# Edits to a minibinder against the THUMP domain of rRNA methyltransferase K/L

The surface covered by the binder consisted of an exposed β-strand edge and a neighbouring patch of hydrophobic side chains. It belonged to the THUMP domain of ribosomal RNA large subunit methyltransferase K/L from *Dichelobacter nodosus*. All structures and binding effects described here were predicted, and none was measured.

Target sequence: TFYRLCLWSRTASRVLLVLAHENVDSAEAIYEVARNIAWEDHIAPDDTFAVRFNGLGCGIRNTQFGALKIKDAVVDRLRDIVKRRPDVDAKTPDILLDAHLHKNELTLALDL

Starting binder, 65 residues: SPDDLPATIRVKVRNGVLYPTMDNAGRRYRFTFRDGRLTWDGDPSPQNIQRARDAIERLRRLLNR

This is the structural model for those sequences.
């Protein structure tokens, strides 16, 4: 009963705080959308982060390249604004970023 | 049942208003949370309404501590 109540009452719903929802037409545009988000408000200097990227198109031929574009934008912004390089932890990040690309529509969100 | 499947809830914030959008079992539900009141389009189940309330509470705790 205990395990069943814990499993069922905690349905694995994903809650995402949308930080940007833009039309894009290139990998460079994806980088610029991400670069313009105030990541310093969401990622503390000691936080680790990771990027989950879903979707293809707009110059993104595999999701690993898409994730790299977002990661670079986050790192570049934090280095410019707070003068620190954030650490990436793909397995157990403190902050998980979700990027979804469908056709030309990019949604960047914070996984809560 | 399809309502038992995991859902993705995306919350947009604009001018102090929260706009959860829920994708569950191929259906999309749109919610508005304004001035402490939650409203919605269509006819979401009580379970899906509760998921939207839980998402709002989780976000408000994060933002307000």
């Amino acid at each position: 009963t205990f395990y069943r109540l814990c499993l069922w009452s905690r349905t694995a719903s994903r809650v995402l705080l949308v930080l940007a929802h833009e039309n894009v037409d290139s990998a460079e545009a994806i980088y610029e959308v991400a670069r313009n988000i105030a990541w310093e408000d969401h990622i503390a200097p000691d936080d680790t982060f990771a990027v989950r990227f879903n979707g293809l198109g707009c110059g993104i031929r595999n999701t690993q390249f898409g994730a790299l574009k977002i990661k670079d934008a986050v790192v570049d912004r934090l280095r410019d604004i707070v003068k620190r390089r954030p650490d990436v932890d793909a397995k157990t990040p403190d902050i998980l970023l979700d990027a979804h690309l469908h056709k030309n529509e990019l949604t960047l969100a914070l996984d809560l | 049942s399809p309502d038992d499947l995991p859902a993705t809830i995306r919350v947009k914030v604009r001018n102090g208003v929260l706009y959860p959008t829920m994708d569950n079992a191929g259906r999309r539900y749109r919610f508005t949370f304004r001035d402490g009141r939650l409203t919605w389009d269509g006819d979401p189940s009580p379970q899906n309404i509760q998921r939207a309330r839980d998402a709002i509470e989780r976000l408000r705790r994060l933002l307000n501590r």

In the starting design, the binder's first strand paired with the target's edge, with backbone hydrogen bonds from binder A7, I9 and V11 to target R14, L16 and V18. Binder K12 hydrogen-bonded to target H21. Alongside, the binder's helix laid A55, R58, L59 and L62 over target V15, L17 and L112. Each round edited the binder that ranked best at that point, called the current lead.

## Round 1: L59V

L59V, in the helix, was predicted to boost binding greatly over the starting design. Leucine had rested against target L17 and L112, whereas valine kept only L17. Binder R58 gained side-chain contact with target L112, and binder R10 lost contact with target V18. The smaller residue may have let the helix settle more comfortably onto the patch. This variant became the current lead.

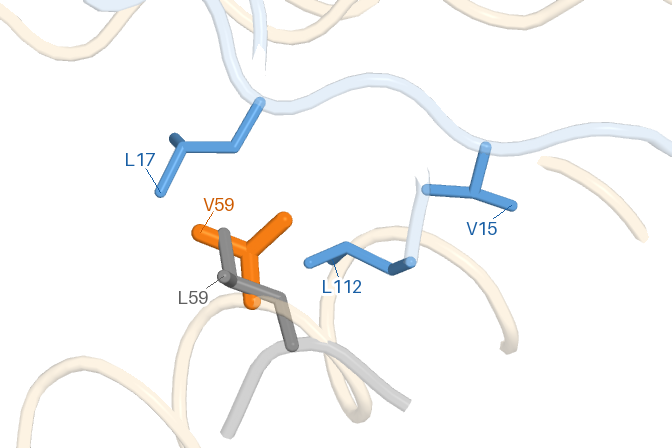
L59V beside target V15, L17 and L112, with the old side chain gray, the new one orange and target residues blue. These views use one predicted model apiece and draw its polar contacts as dashes; the description keeps to bonds found in a majority of the models.

## Round 2: V11I

V11I, in the first strand, left predicted binding about the same. Both residues made backbone hydrogen bonds to target L16 and V18, and the extra methyl group added no contact. The current lead was retained.

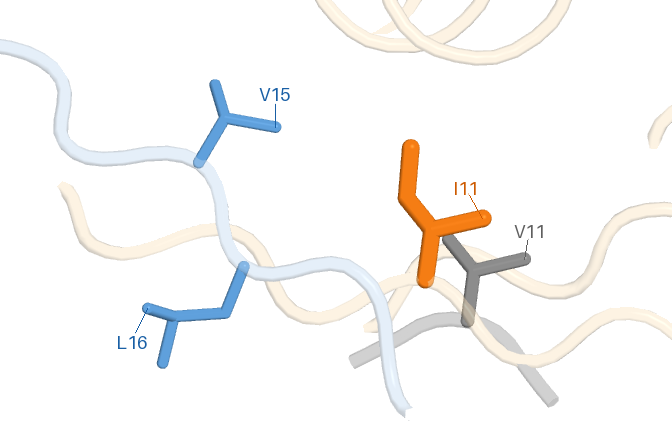
V11I with target V15 and L16.

## Round 3: T8V

With the strand edit T8V, the design was about as likely to bind, by the model. Valine, like the similarly shaped threonine, only grazed target R14 and L16. Binder A7 gained a backbone hydrogen bond to target S13, and binder R10 no longer lay near the positive charge of target R14, but these shifts brought no net benefit. The edit was not kept.

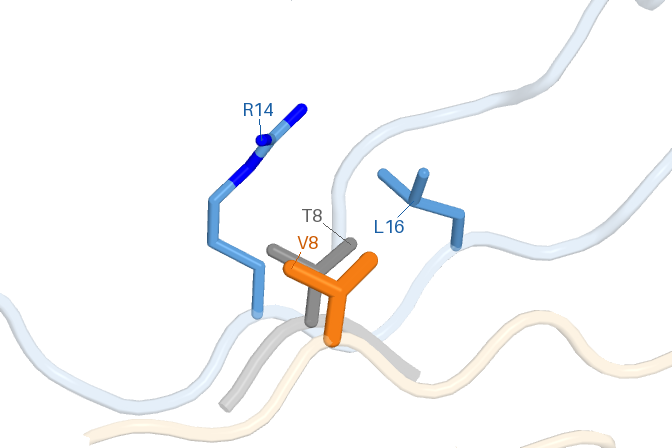
T8V with target R14 and L16.

## Round 4: R10F

R10F, also in the strand, was predicted neither to boost nor to diminish binding. Arginine had touched target L16 while sitting close to the like-charged target R14. Phenylalanine removed that charge and contacted both L16 and V18 of the target. The contacts did not explain why this apparently favorable exchange gained nothing, and it was set aside.

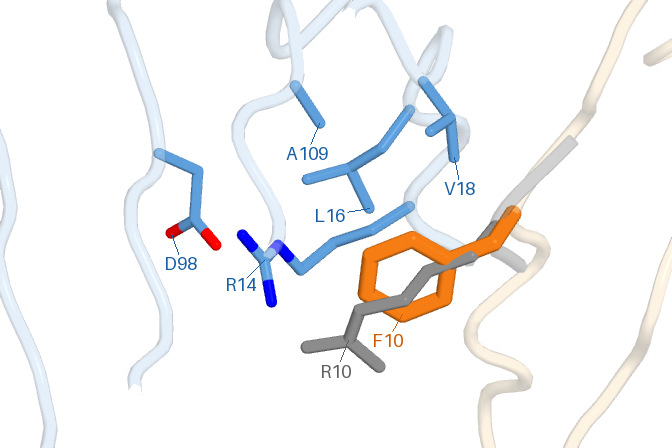
R10F among target R14, L16, V18, D98 and A109.

## Round 5: R65H

R65H, at the binder's C-terminus, made no appreciable difference to predicted binding. Neither residue held a stable contact with the target from this loop position, and arginine stayed.

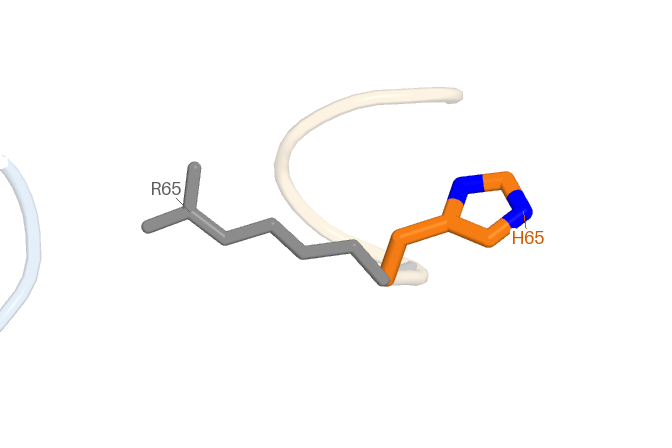
R65H, with the old binder laid onto the new pose and no target residue near enough to draw.

## Round 6: K12E and L62Y

K12E in the strand and L62Y in the helix together made the design far more likely to bind, by the model. Glutamate preserved lysine's contact with target V18 and its hydrogen bond to target H21, though it no longer lay against that histidine. Leucine at position 62 had only skimmed target L17, L110 and L112. Tyrosine fitted closely against them and reached target H42, which it both touched and hydrogen-bonded. Elsewhere, binder T8 closed onto target L16, and binder R10 was no longer near target R14.

A large ring tipped with a hydroxyl plausibly suited a hydrophobic patch bordered by histidine, although the paired edits could not be credited separately. Both were carried forward in the current lead.

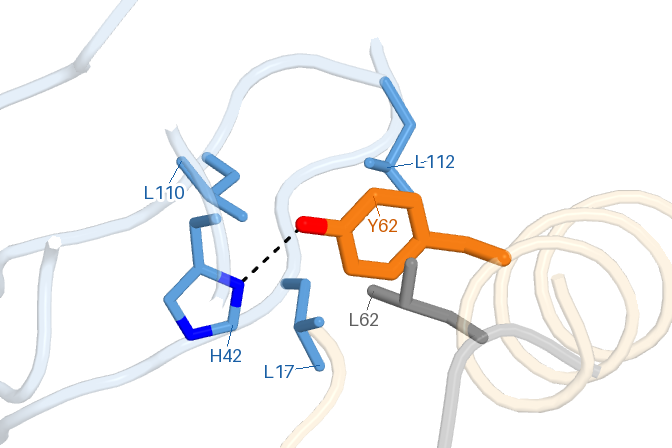
L62Y with target L17, H42, L110 and L112.

## Round 7: I9D

I9D, in the middle of the pairing strand, was predicted to diminish binding sharply. Isoleucine had made backbone hydrogen bonds to target R14 and L16. Aspartate lost them and merely brushed target A12, S13 and R14, with the binder in a different pose. Aspartate forms strands poorly and is costly to bury, and either property could have undone the pairing. The edit was rejected.

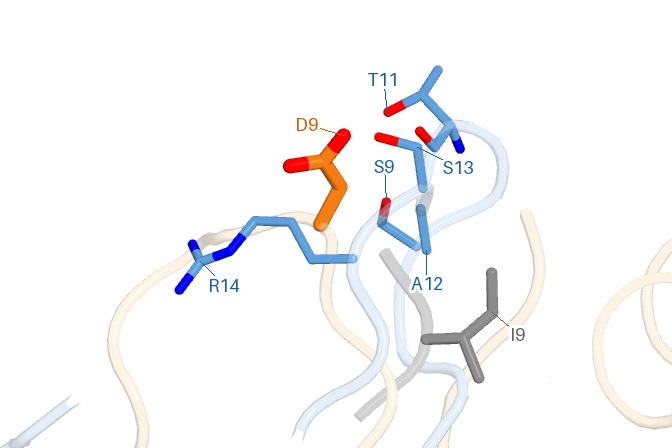
I9D near target S9, T11, A12, S13 and R14, with the old binder laid onto the new pose.

## Round 8: L63I

Near the end of the helix, L63I left the modelled likelihood of binding essentially unchanged. Leucine had made glancing contact with target L17 and isoleucine made none that persisted, suggesting a peripheral position. The current lead stood.

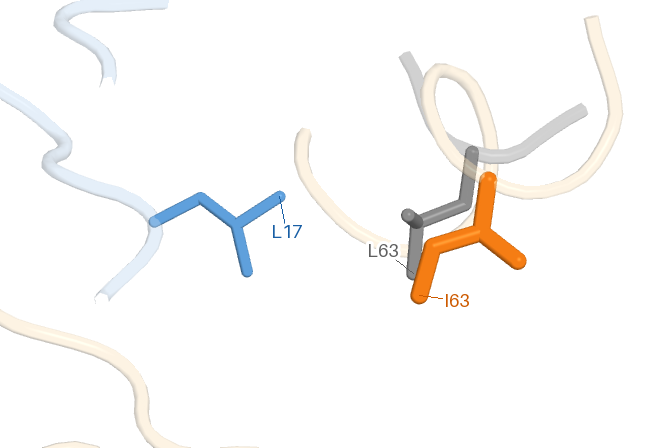
L63I with target L17.

## Round 9: A7P and T8V

The adjacent strand edits A7P and T8V had little effect on predicted binding. Proline, which lacks an amide hydrogen, lost alanine's backbone pairing with target R14 and formed a backbone hydrogen bond to target S13. Valine added target R14 to threonine's contact with target L16, while binder P6 and I9 came against target S13. The new contacts may have offset the lost bond. Neither edit was kept.

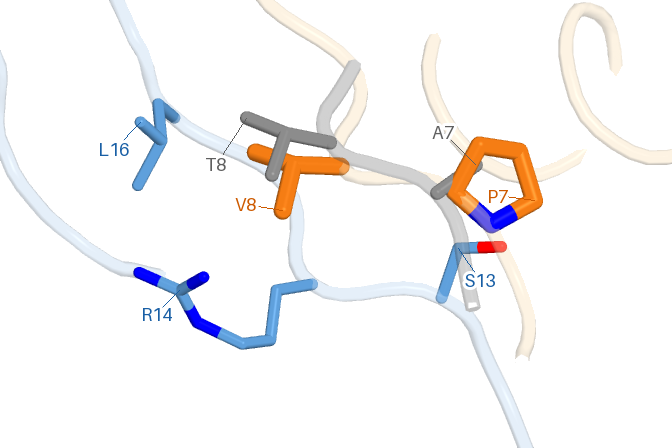
A7P and T8V with target S13, R14 and L16.

## Round 10: A7S and V11Y

A7S and V11Y, both in the strand, made the design far less likely to bind, by the model. The backbone bonds from these positions to target R14, L16 and V18 disappeared, and neither new residue found a lasting contact. The pose shifted, and binder E12 lost its hydrogen bond to target H21. One possibility was that tyrosine's hydroxyl fitted poorly in nonpolar surroundings, but a contribution from serine could not be excluded. Both edits were discarded.

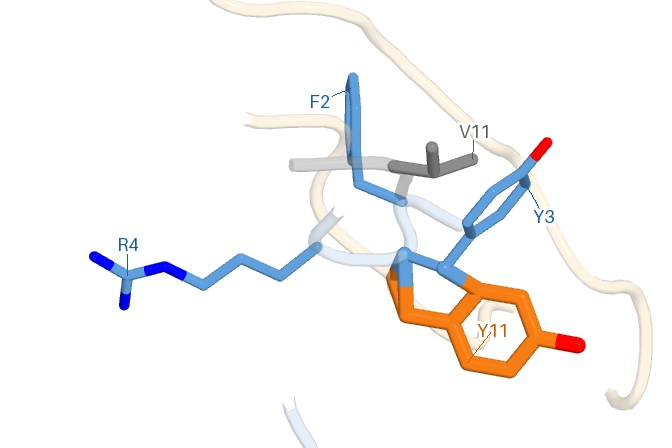
V11Y near target F2, Y3 and R4, with the old binder laid onto the new pose.

## Round 11: I9V and E12R

The strand edits I9V and E12R left predicted binding level with the current lead. Valine, β-branched and nonpolar like isoleucine, maintained the backbone bonds to target R14 and L16. Arginine still touched target V18 but lost the hydrogen bond to target H21. This suggested that neither that bond nor a negative charge at binder position 12 was essential. The pair was not adopted.

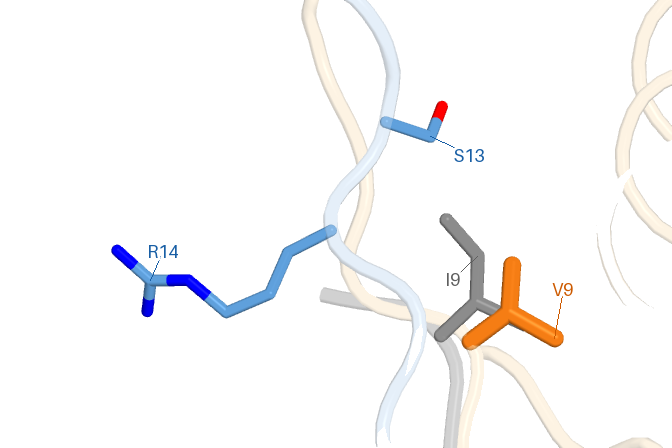
I9V with target S13 and R14.

## Round 12: A7V

A7V, at the start of the strand, produced a design no more or less likely to bind, by the model. The backbone hydrogen bond to target R14 survived, and the larger side chain found no additional partner. Alanine was retained.

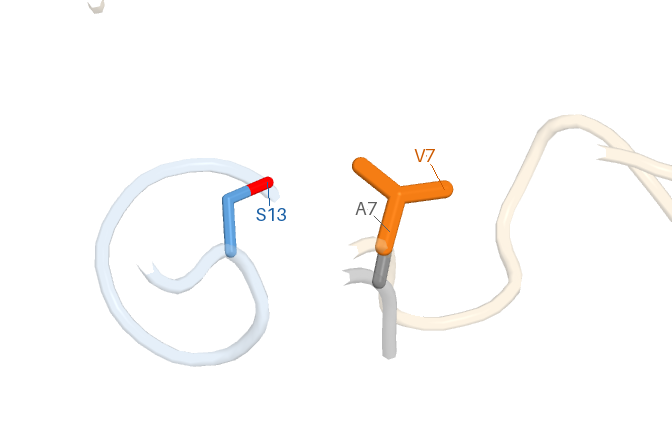
A7V with target S13.

## Round 13: R51H

The helix edit R51H was predicted to be roughly neutral for binding. Histidine took over arginine's hydrogen bond to target S13, so a shorter polar side chain apparently served equally well. The current lead did not change.

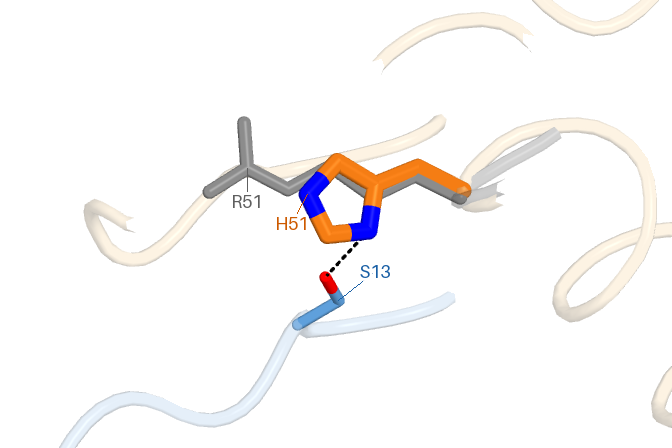
R51H with target S13.

## Round 14: R10A and A55D

Combining R10A in the strand with A55D in the helix was predicted to diminish binding. Arginine had lain across target L16 and V18, which alanine scarcely reached. Aspartate remained against target V15, as A55 had been, and binder I9 gained contact with the same residue. The penalty could have come from reduced cover of the target strand, from a carboxylate pressed against a hydrophobic side chain, or from both. The edits were dropped.

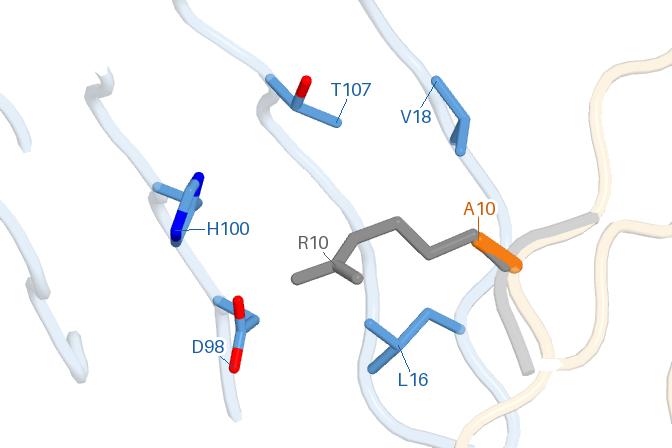
R10A with target L16, V18, D98, H100 and T107.

## Round 15: V59F and Y62L

With V59F and Y62L in the helix, the design was much less likely to bind, by the model. In the current lead, V59 sat lightly over target V15, L17 and L112, while Y62 engaged target L17, H42, L110 and L112. The variant could not be placed reliably on the target, so its contacts were unknown. Crowding at position 59 would agree with round 1, and losing the tyrosine's contacts may also have mattered. Neither edit went forward.

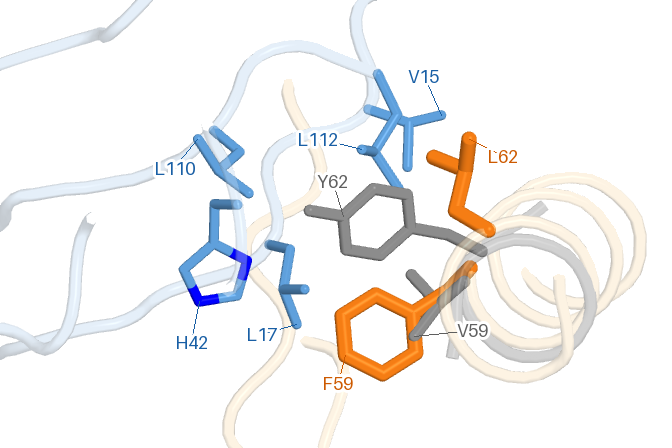
Y62L and V59F near target V15, L17, H42, L110 and L112, with the variant laid onto the earlier design's pose.

## Round 16: D4N and R58K

D4N in the N-terminal loop and R58K in the helix scarcely moved predicted binding. Aspartate had no consistent partner, and asparagine only brushed target T11. Lysine reproduced arginine's contacts with target V15 and L112, including the hydrogen bond to the L112 backbone, as might be expected of another long side chain ending in a donor. The current lead was kept.

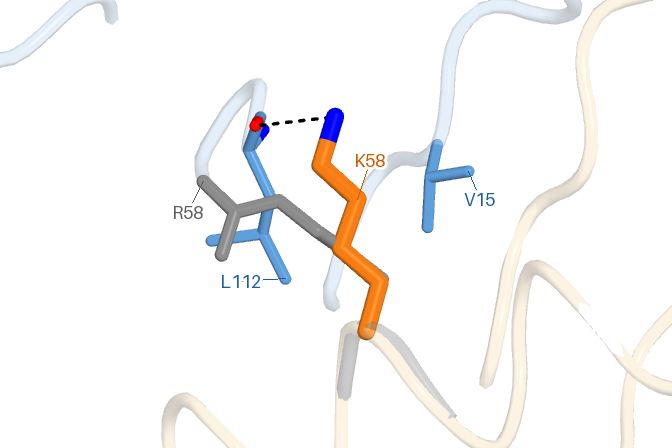
R58K with target V15 and L112.

## Round 17: V11F and R58I

V11F in the strand and R58I in the helix gave about the same predicted binding as the current lead. Phenylalanine preserved the backbone bonds to target L16 and V18 and added contact with target V15 and L17. Isoleucine stayed against target V15 and L112 but lost the hydrogen bond to the L112 backbone. A gain and a loss may have cancelled, or both may have been minor. The fit of phenylalanine argued against ring size alone as the explanation for round 10. Neither edit was retained.

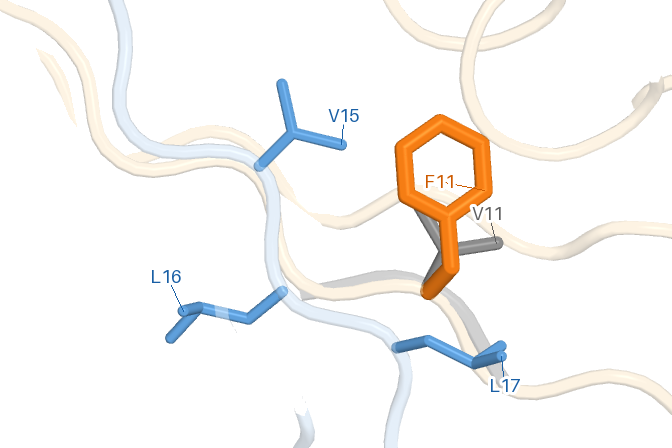
V11F with target V15, L16 and L17.

## Round 18: R10A and V11I

The strand edits R10A and V11I left the design about equally likely to bind, by the model. Alanine touched target L16 but gave up target V18, and isoleucine maintained the backbone pairing with both. Since R10A was tolerated here, A55D was the likelier cause of the decline in round 14, although it was never tested alone. The current lead remained in place.

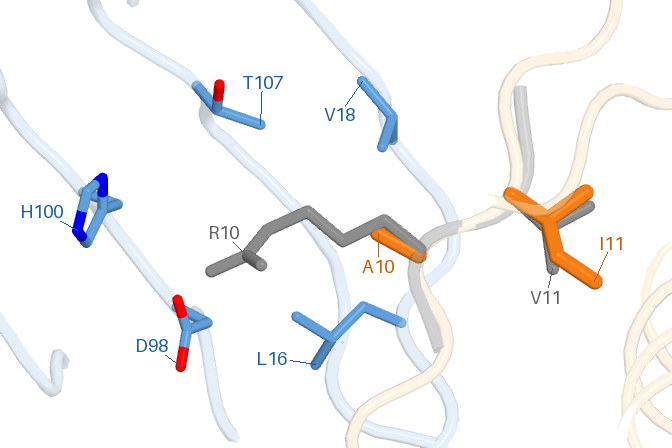
V11I and R10A with target L16, V18, D98, H100 and T107.

## The design carrying K12E, L59V and L62Y

The best design overall was the variant from round 6, which was far more likely to bind than the starting design, by the model.

Final binder: SPDDLPATIRVEVRNGVLYPTMDNAGRRYRFTFRDGRLTWDGDPSPQNIQRARDAIERVRRYLNR

Its interface was predicted with confidence. The strand paired with target R14, L16 and V18, while the helix covered target V15, L17, L110 and L112. At the margins, binder E12, R51 and Y62 hydrogen-bonded to target H21, S13 and H42, respectively, and binder R58 and R65 to the backbones of target L112 and D41.

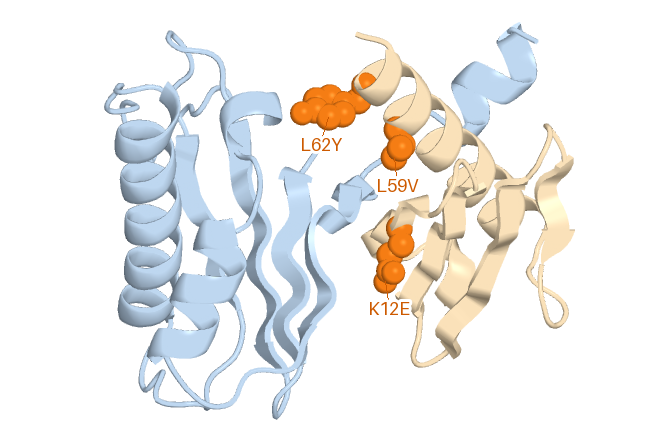
The whole final complex, with the target pale blue, the binder pale orange and the side chains changed by K12E, L59V and L62Y as orange spheres.

## What this target wants from a binder

The predictions favored an intact strand pairing through binder positions 7, 9 and 11. Nonpolar side chains suited it: alanine or valine at 7, isoleucine or valine at 9, and valine, isoleucine or phenylalanine at 11. Even proline was tolerated at 7, alongside T8V. Positions 8, 10 and 12 accepted varied chemistry, and extra hydrophobic contact along the strand brought no evident gain.

On the helix, the predictions favored a compact valine at 59 and, in a design that also carried E12, a tyrosine at 62 spanning the hydrophobic patch to target H42. Alanine suited position 55, against target V15. Position 58 accepted arginine, lysine or isoleucine, each covering target V15 and L112, and either arginine or histidine served at 51.

The predictions disfavored aspartate at 9, probably aspartate at 55, and the larger leucine at 59. The combinations A7S with V11Y and V59F with Y62L were also best avoided, although neither loss could be assigned to a single edit.